# Interface edits in a minibinder against a Bacteroidota four-helix bundle protein

The starting design is a 68-residue, three-helix minibinder modelled against a four-helix bundle protein from Bacteroidota.

Target sequence: MQNFKELHIWQESMELVKEIYIITSAYPEAEKFGLVQQMRRAAVSIPSNIAEGAGRNSLLEFKRFLTISISSSNELETQLGISEMMDFIEEDVSKELQHKINILRKRVYSFIKAIDHSTNTISKT

Starting design: MTAERRHEIIRELQDAYRALAAEARREYPGGQIPPARIRQALQALGLAMVYLAEPEDLDELLDFFDSQ

The predicted pose of the binder on its target:
Amino acid sequence: MQNFKELHIWQESMELVKEIYIITSAYPEAEKFGLVQQMRRAAVSIPSNIAEGAGRNSLLEFKRFLTISISSSNELETQLGISEMMDFIEEDVSKELQHKINILRKRVYSFIKAIDHSTNTISKT
Amino acid sequence: MTAERRHEIIRELQDAYRALAAEARREYPGGQIPPARIRQALQALGLAMVYLAEPEDLDELLDFFDSQ
């Protein structure tokens, strides 16, 4: 069953990876093994962990991997901020990508919330 | 589907979620874990809302989950 490819969070994170590769291709050569490599790794980690979690038979495992994806999105957002501070990307490009990351993070978190309420919150009260 | 109709459907799902959650709390009080069938039904309702949400719906959806 290949249901992770049907998830909006996976599809949107894959598009984000493409956008990060495009913008970082214009970074200074000195950053090839610095910020470029770090940003591409963080970006790829987001859909990779979504797919890994979706392949598990456990909601708790899915949640765990989704949490890792959120952490990677925070790392990537920080690296975009650094990129803007260094003038590697224009402010409007940075704002657009940060907005996309924020929407993606909200979608991932809404999945986590839906899982949490089915397994934890109802039982605690 | 129009934004108005989508909002109506999400509200209907929220109402169903609230009703089922309230029944679960009444039947399994004091931190008891509801049966898997009930937990899976709540999950399905929650995930349906998540799948239907557009970017502009996400803040309200997260607020809904936090209020439950």

The binder's second and third helices lie along the target's C-terminal region. From helix 2, Q43, L47, V50 and Y51 cover a largely nonpolar patch around target L59, F111 and A114. In the loop that follows, the A53 backbone hydrogen-bonds to target R107. From helix 3, P55, L58, L62 and F65 track the target from I103 to H117, while binder D59 and D66 form salt bridges with target K106 and K113.

All structures and effects come from computational predictions, and none is confirmed by experiment. Edits always refer to the binder.

## The central patch and the end of helix 3

With Y17H/V50A, predicted binding is improved. A50 keeps valine's contacts with target S110 and F111, while H17 gives up a marginal contact with target H117. Binder E54 gains a salt bridge to target R107, and binder F65 now reaches target S110. The smaller alanine may let the helices settle closer, although neither edit is tested alone. Both are carried forward.

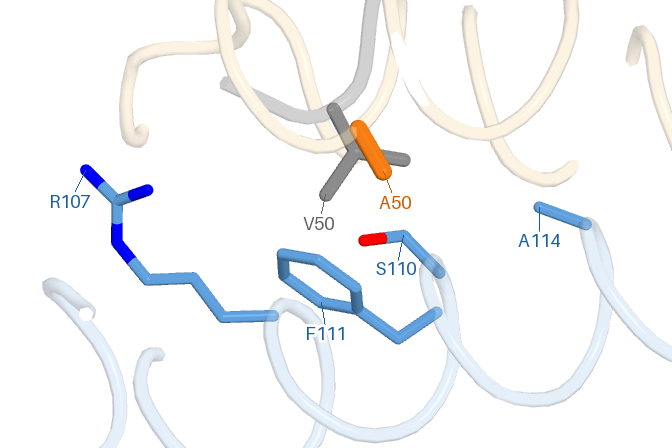
V50A beside target R107, S110, F111 and A114, with the old side chain gray, the new one orange and the target's residues blue. Dashes in these pictures mark polar contacts in a single prediction; the text follows the consensus of the predictions, so the two can differ.

G46Y/F65H sharply reduces predicted binding, and no reliable complex is obtained. In the best design so far, G46 grazes target A114, and F65 lies against target S110, K113, A114 and H117. Tyrosine may not fit where glycine sits, and histidine offers a more polar ring than phenylalanine.

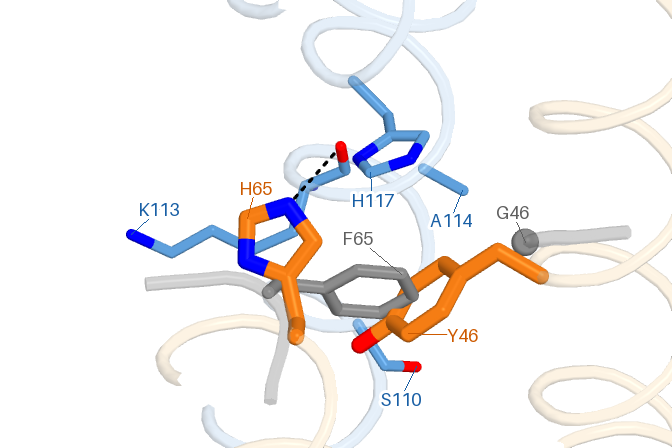
F65H and G46Y with target S110, K113, A114 and H117.

For Q32L/D66Y, predicted affinity falls steeply. Binder position 32 only brushes target I122 with either side chain. Y66 still rests against target K113 but cannot replace aspartate's salt bridge, which makes the lost charge pair the likelier cause.

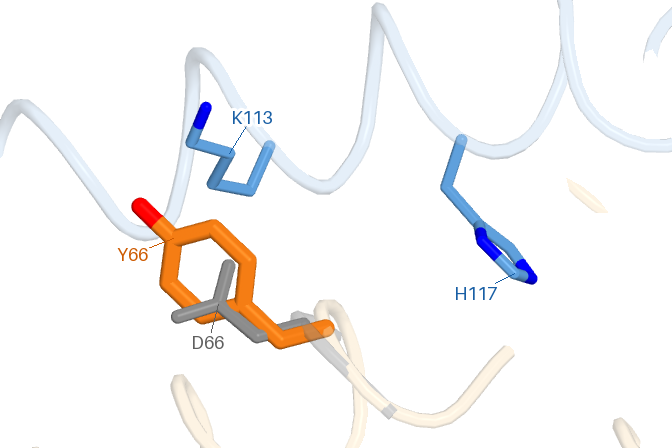
D66Y with target K113 and H117.

Y51I/Q68L leaves predicted binding essentially unchanged. I51 stays on target F111 and exchanges target L7 for M1, while L68 meets target H117 as glutamine does. Position 51 therefore seems not to require an aromatic ring. Neither edit is kept.

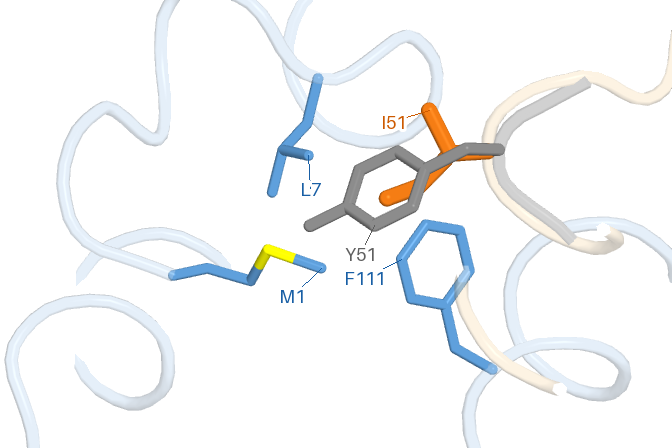
Y51I with target M1, L7 and F111.

P34I/F65A is predicted to be very harmful, leaving the binder without a dependable placement. The edits remove the proline that contacts target I122 and the ring that spans target S110 to H117. Alanine cannot cover that surface, which plausibly explains much of the loss.

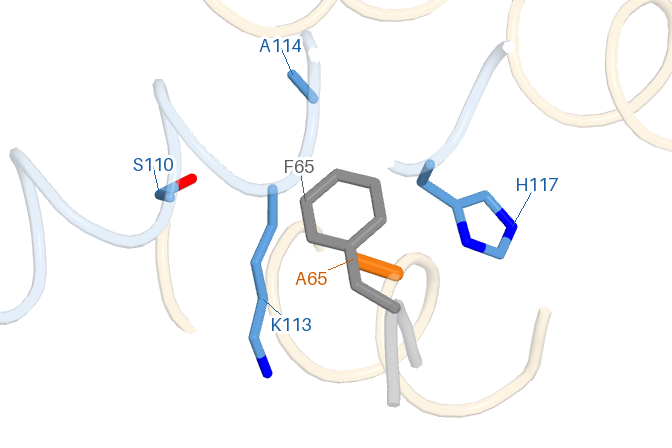
F65A with target S110, K113, A114 and H117.

## Around the loop between helices 2 and 3

A21R/E54P is expected to reduce affinity. Binder position 21 merely trades a faint contact with target I122 for one with H117. P54 remains near target R107 but loses glutamate's salt bridge, and proline may also restrict the loop's backbone.

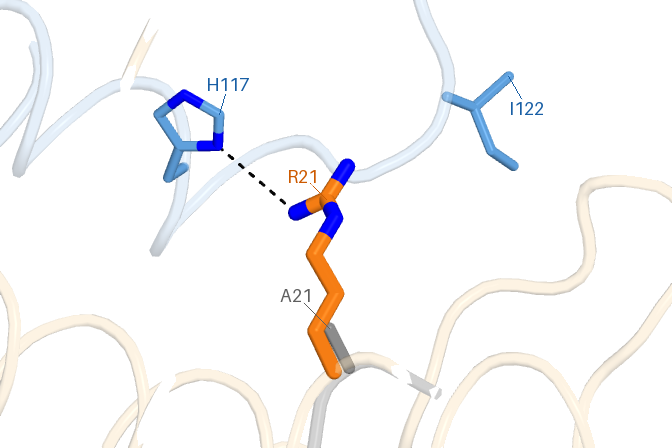
A21R with target H117 and I122.

With Y51M/P55D, predicted affinity rises. M51 keeps target F111 and reaches target M1 in place of L7, a setting that should suit a flexible nonpolar chain. D55 retains the contact with target I103 and forms a salt bridge to target R107, as binder E54 loses its own. The gains apparently outweigh the nearby negative charge of target E12 and the loss of two other interactions: binder P34 with target I122, and binder Q43's hydrogen bond to target S118. Both edits join Y17H/V50A in the best design so far.

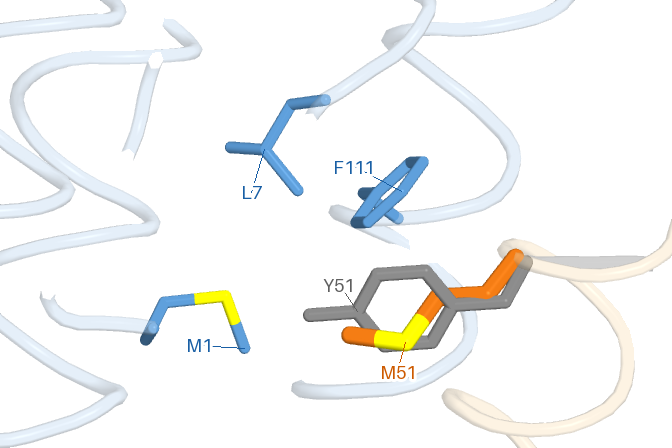
Y51M with target M1, L7 and F111.

In the A50V/E54D design, predicted binding is greatly reduced. V50 touches target S110 and F111 as alanine does, and D54 only skims target R107. Binder P34 regains target I122, but binder F65 loses target S110, the contact that appeared alongside A50. This suggests that valine holds the helices off the target, though E54D may share responsibility.

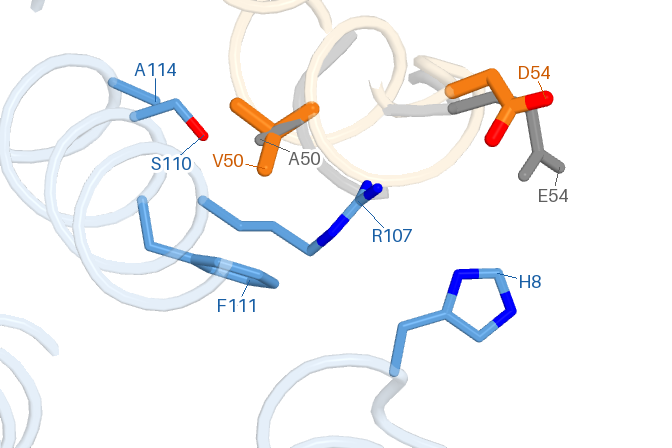
A50V and E54D with target H8, R107, S110, F111 and A114.

## The packed faces of helices 2 and 3

L42A/L58G is expected to reduce affinity severely, and its binding mode is uncertain. Binder L42 has only glancing contacts with target H117 and S118, whereas L58 lies against target K106 and R107. Glycine removes that packing surface and tends to destabilize helices, so L58G is the stronger suspect.

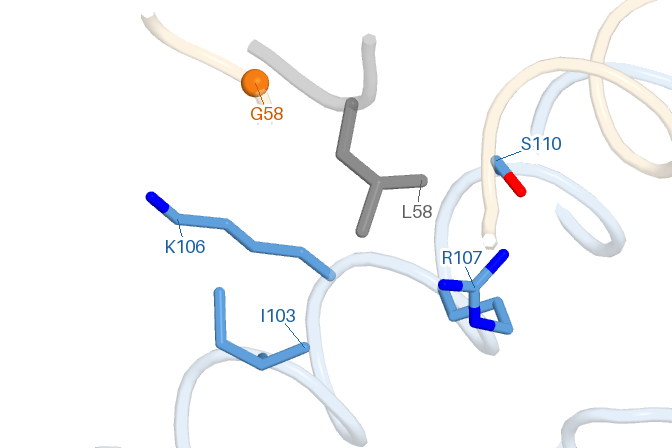
L58G, laid onto the earlier design's pose, with target I103, K106, R107 and S110.

G46P/E54D causes a large fall in predicted affinity. P46 presses against target A114 and H117, D54 forms a salt bridge with target R107, and binder R39 reaches target I122. However, the binder shifts, taking its L47 off target F111 and its F65 off target S110. Proline within helix 2 probably distorts the fit more than the new contacts can repay.

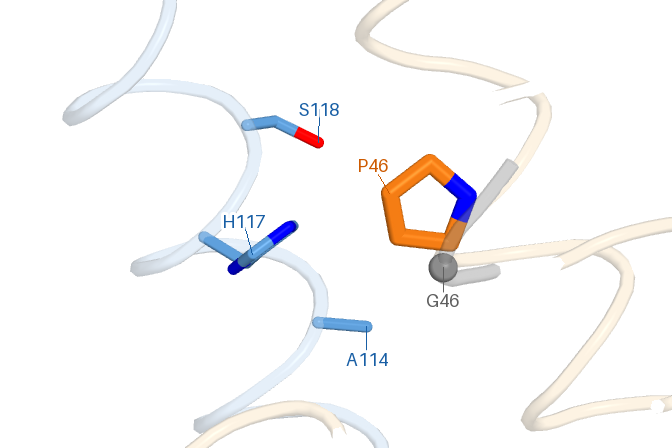
G46P with target A114, H117 and S118.

L58W/F65W is predicted to be highly damaging and yields no trustworthy complex. Both original residues already sit against the target, L58 at K106 and R107, and F65 around A114. Tryptophan may be too bulky for either site or both.

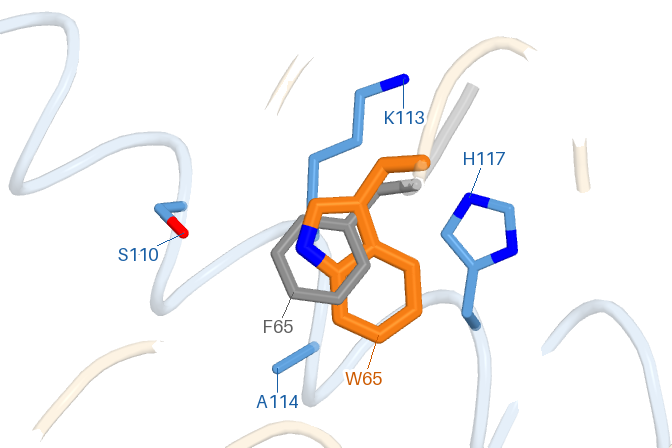
F65W with target S110, K113, A114 and H117.

After L47M/A53D, predicted binding is much weaker, and the binder cannot be placed with confidence. L47 normally fills the patch formed by target L59, F111 and A114, and the A53 backbone bonds to target R107. Methionine may fit less snugly, or aspartate may disturb a loop already next to acidic binder E54 and D55.

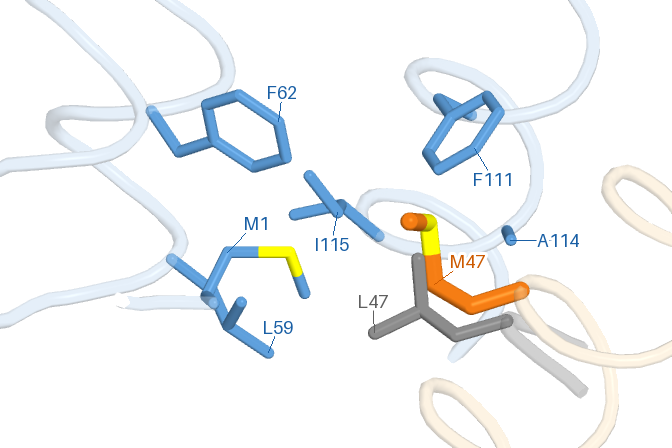
L47M, laid onto the earlier design's pose, with target M1, L59, F62, F111, A114 and I115.

R39G/L62M lowers predicted affinity. Binder position 39 stays peripheral, grazing target T121 and I122 instead of S118. M62 retains target Y109, S110 and K113 but lacks leucine's contact with K106. That loss, or the flexibility of glycine in helix 2, could account for the decline.

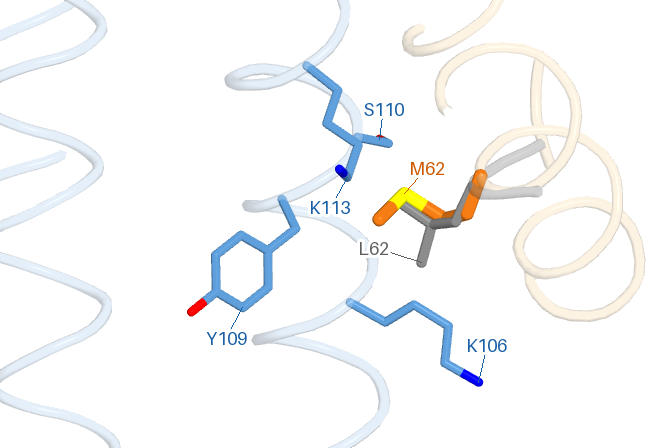
L62M with target K106, Y109, S110 and K113.

## The rim of the interface

With A24E/Q43F, predicted affinity drops markedly. Binder position 24 makes no lasting contact in either form. F43 keeps target L59 and I115 and adds A114 and S118, but forfeits glutamine's hydrogen bond to the I115 backbone. Binder L47 also loses target L59 and A114, and binder L62 loses target K113. The ring appears to gain its contacts at the expense of existing packing.

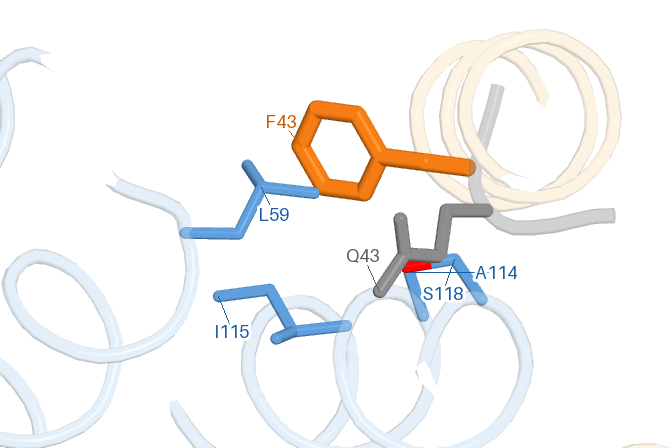
Q43F with target L59, A114, I115 and S118.

R39Q/A53G is expected to reduce affinity substantially. Position 39 swaps one faint contact for another, target S118 for I122. G53 no longer hydrogen-bonds to target R107, the binder moves, and its L47 leaves target F111. Although that bond uses the backbone, alanine may be needed to hold the loop in a suitable shape.

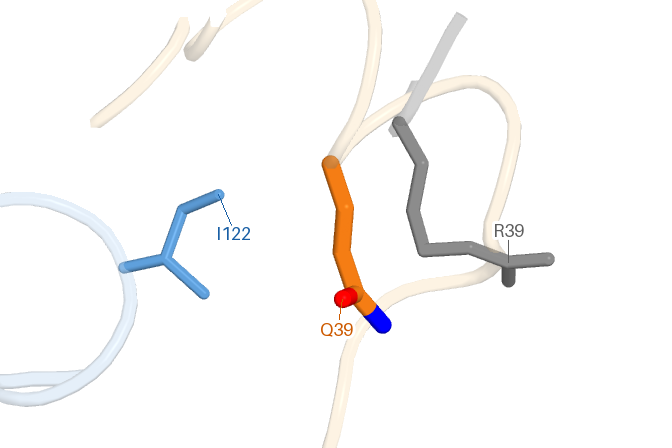
R39Q near target I122, with the old binder laid onto the new pose.

For L42T/F65N, predicted binding is strongly reduced. T42 loses leucine's light contacts with target H117 and S118. N65 preserves the backbone hydrogen bond to target H117, but its packing shrinks to target K113 alone, while binder L61 picks up target S110. The backbone bond seems insufficient without the ring's broad nonpolar surface.

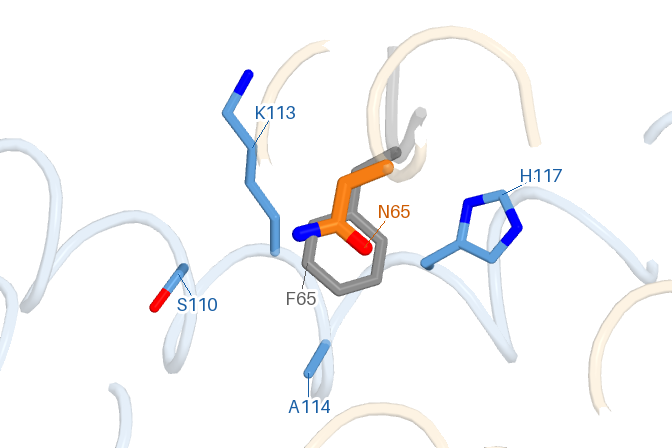
F65N with target S110, K113, A114 and H117.

A53Y/D55L is predicted to be severely harmful, with no well-defined complex. Both replaced residues engage target R107, A53 through its backbone and D55 through its charge. Leucine cannot form the salt bridge, and tyrosine may crowd the loop.

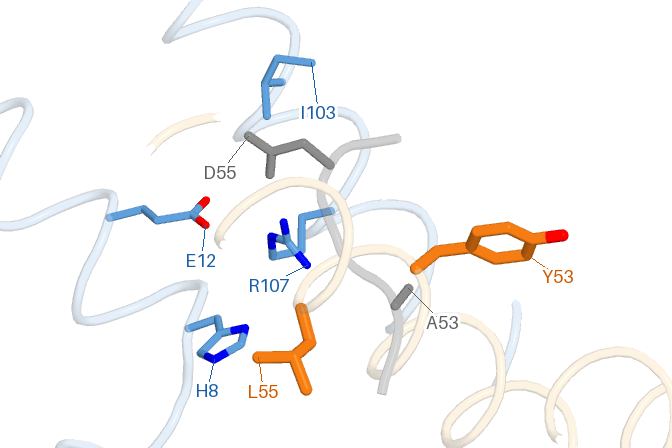
D55L and A53Y, laid onto the earlier design's pose, with target H8, E12, I103 and R107.

## The interface as a whole

The best design overall carries Y17H/V50A/Y51M/P55D. Its predicted binding is greatly improved over the start, and its interface is modelled with confidence.

Final design: MTAERRHEIIRELQDAHRALAAEARREYPGGQIPPARIRQALQALGLAMAMLAEDEDLDELLDFFDSQ

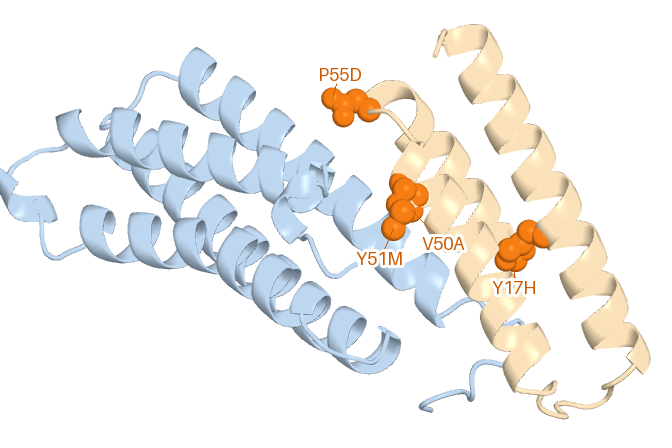
The final complex, with the target pale blue, the binder pale orange and the side chains that differ from the start as orange spheres.

Because the edits come in pairs, preferences at single positions are inferences. The predictions favor a closely fitted nonpolar core: binder L47 and a hydrophobic residue such as M51 at target F111, L58 and L62 along target K106 to K113, and F65 between target S110 and H117. They also favor small residues where the binder comes close, with glycine at 46 and alanine at 50 and 53.

Around this core, the favored polar contacts are binder Q43 with the target I115 backbone, the binder A53 backbone with target R107, and acidic binder residues 55, 59 and 66 opposite target R107, K106 and K113, although position 59 is never varied. The predictions argue against added bulk at 43, 46, 50, 53 or 58, new glycine or proline within the contacting helices, smaller, polar or larger replacements for F65, and loss of the charges at 55 and 66.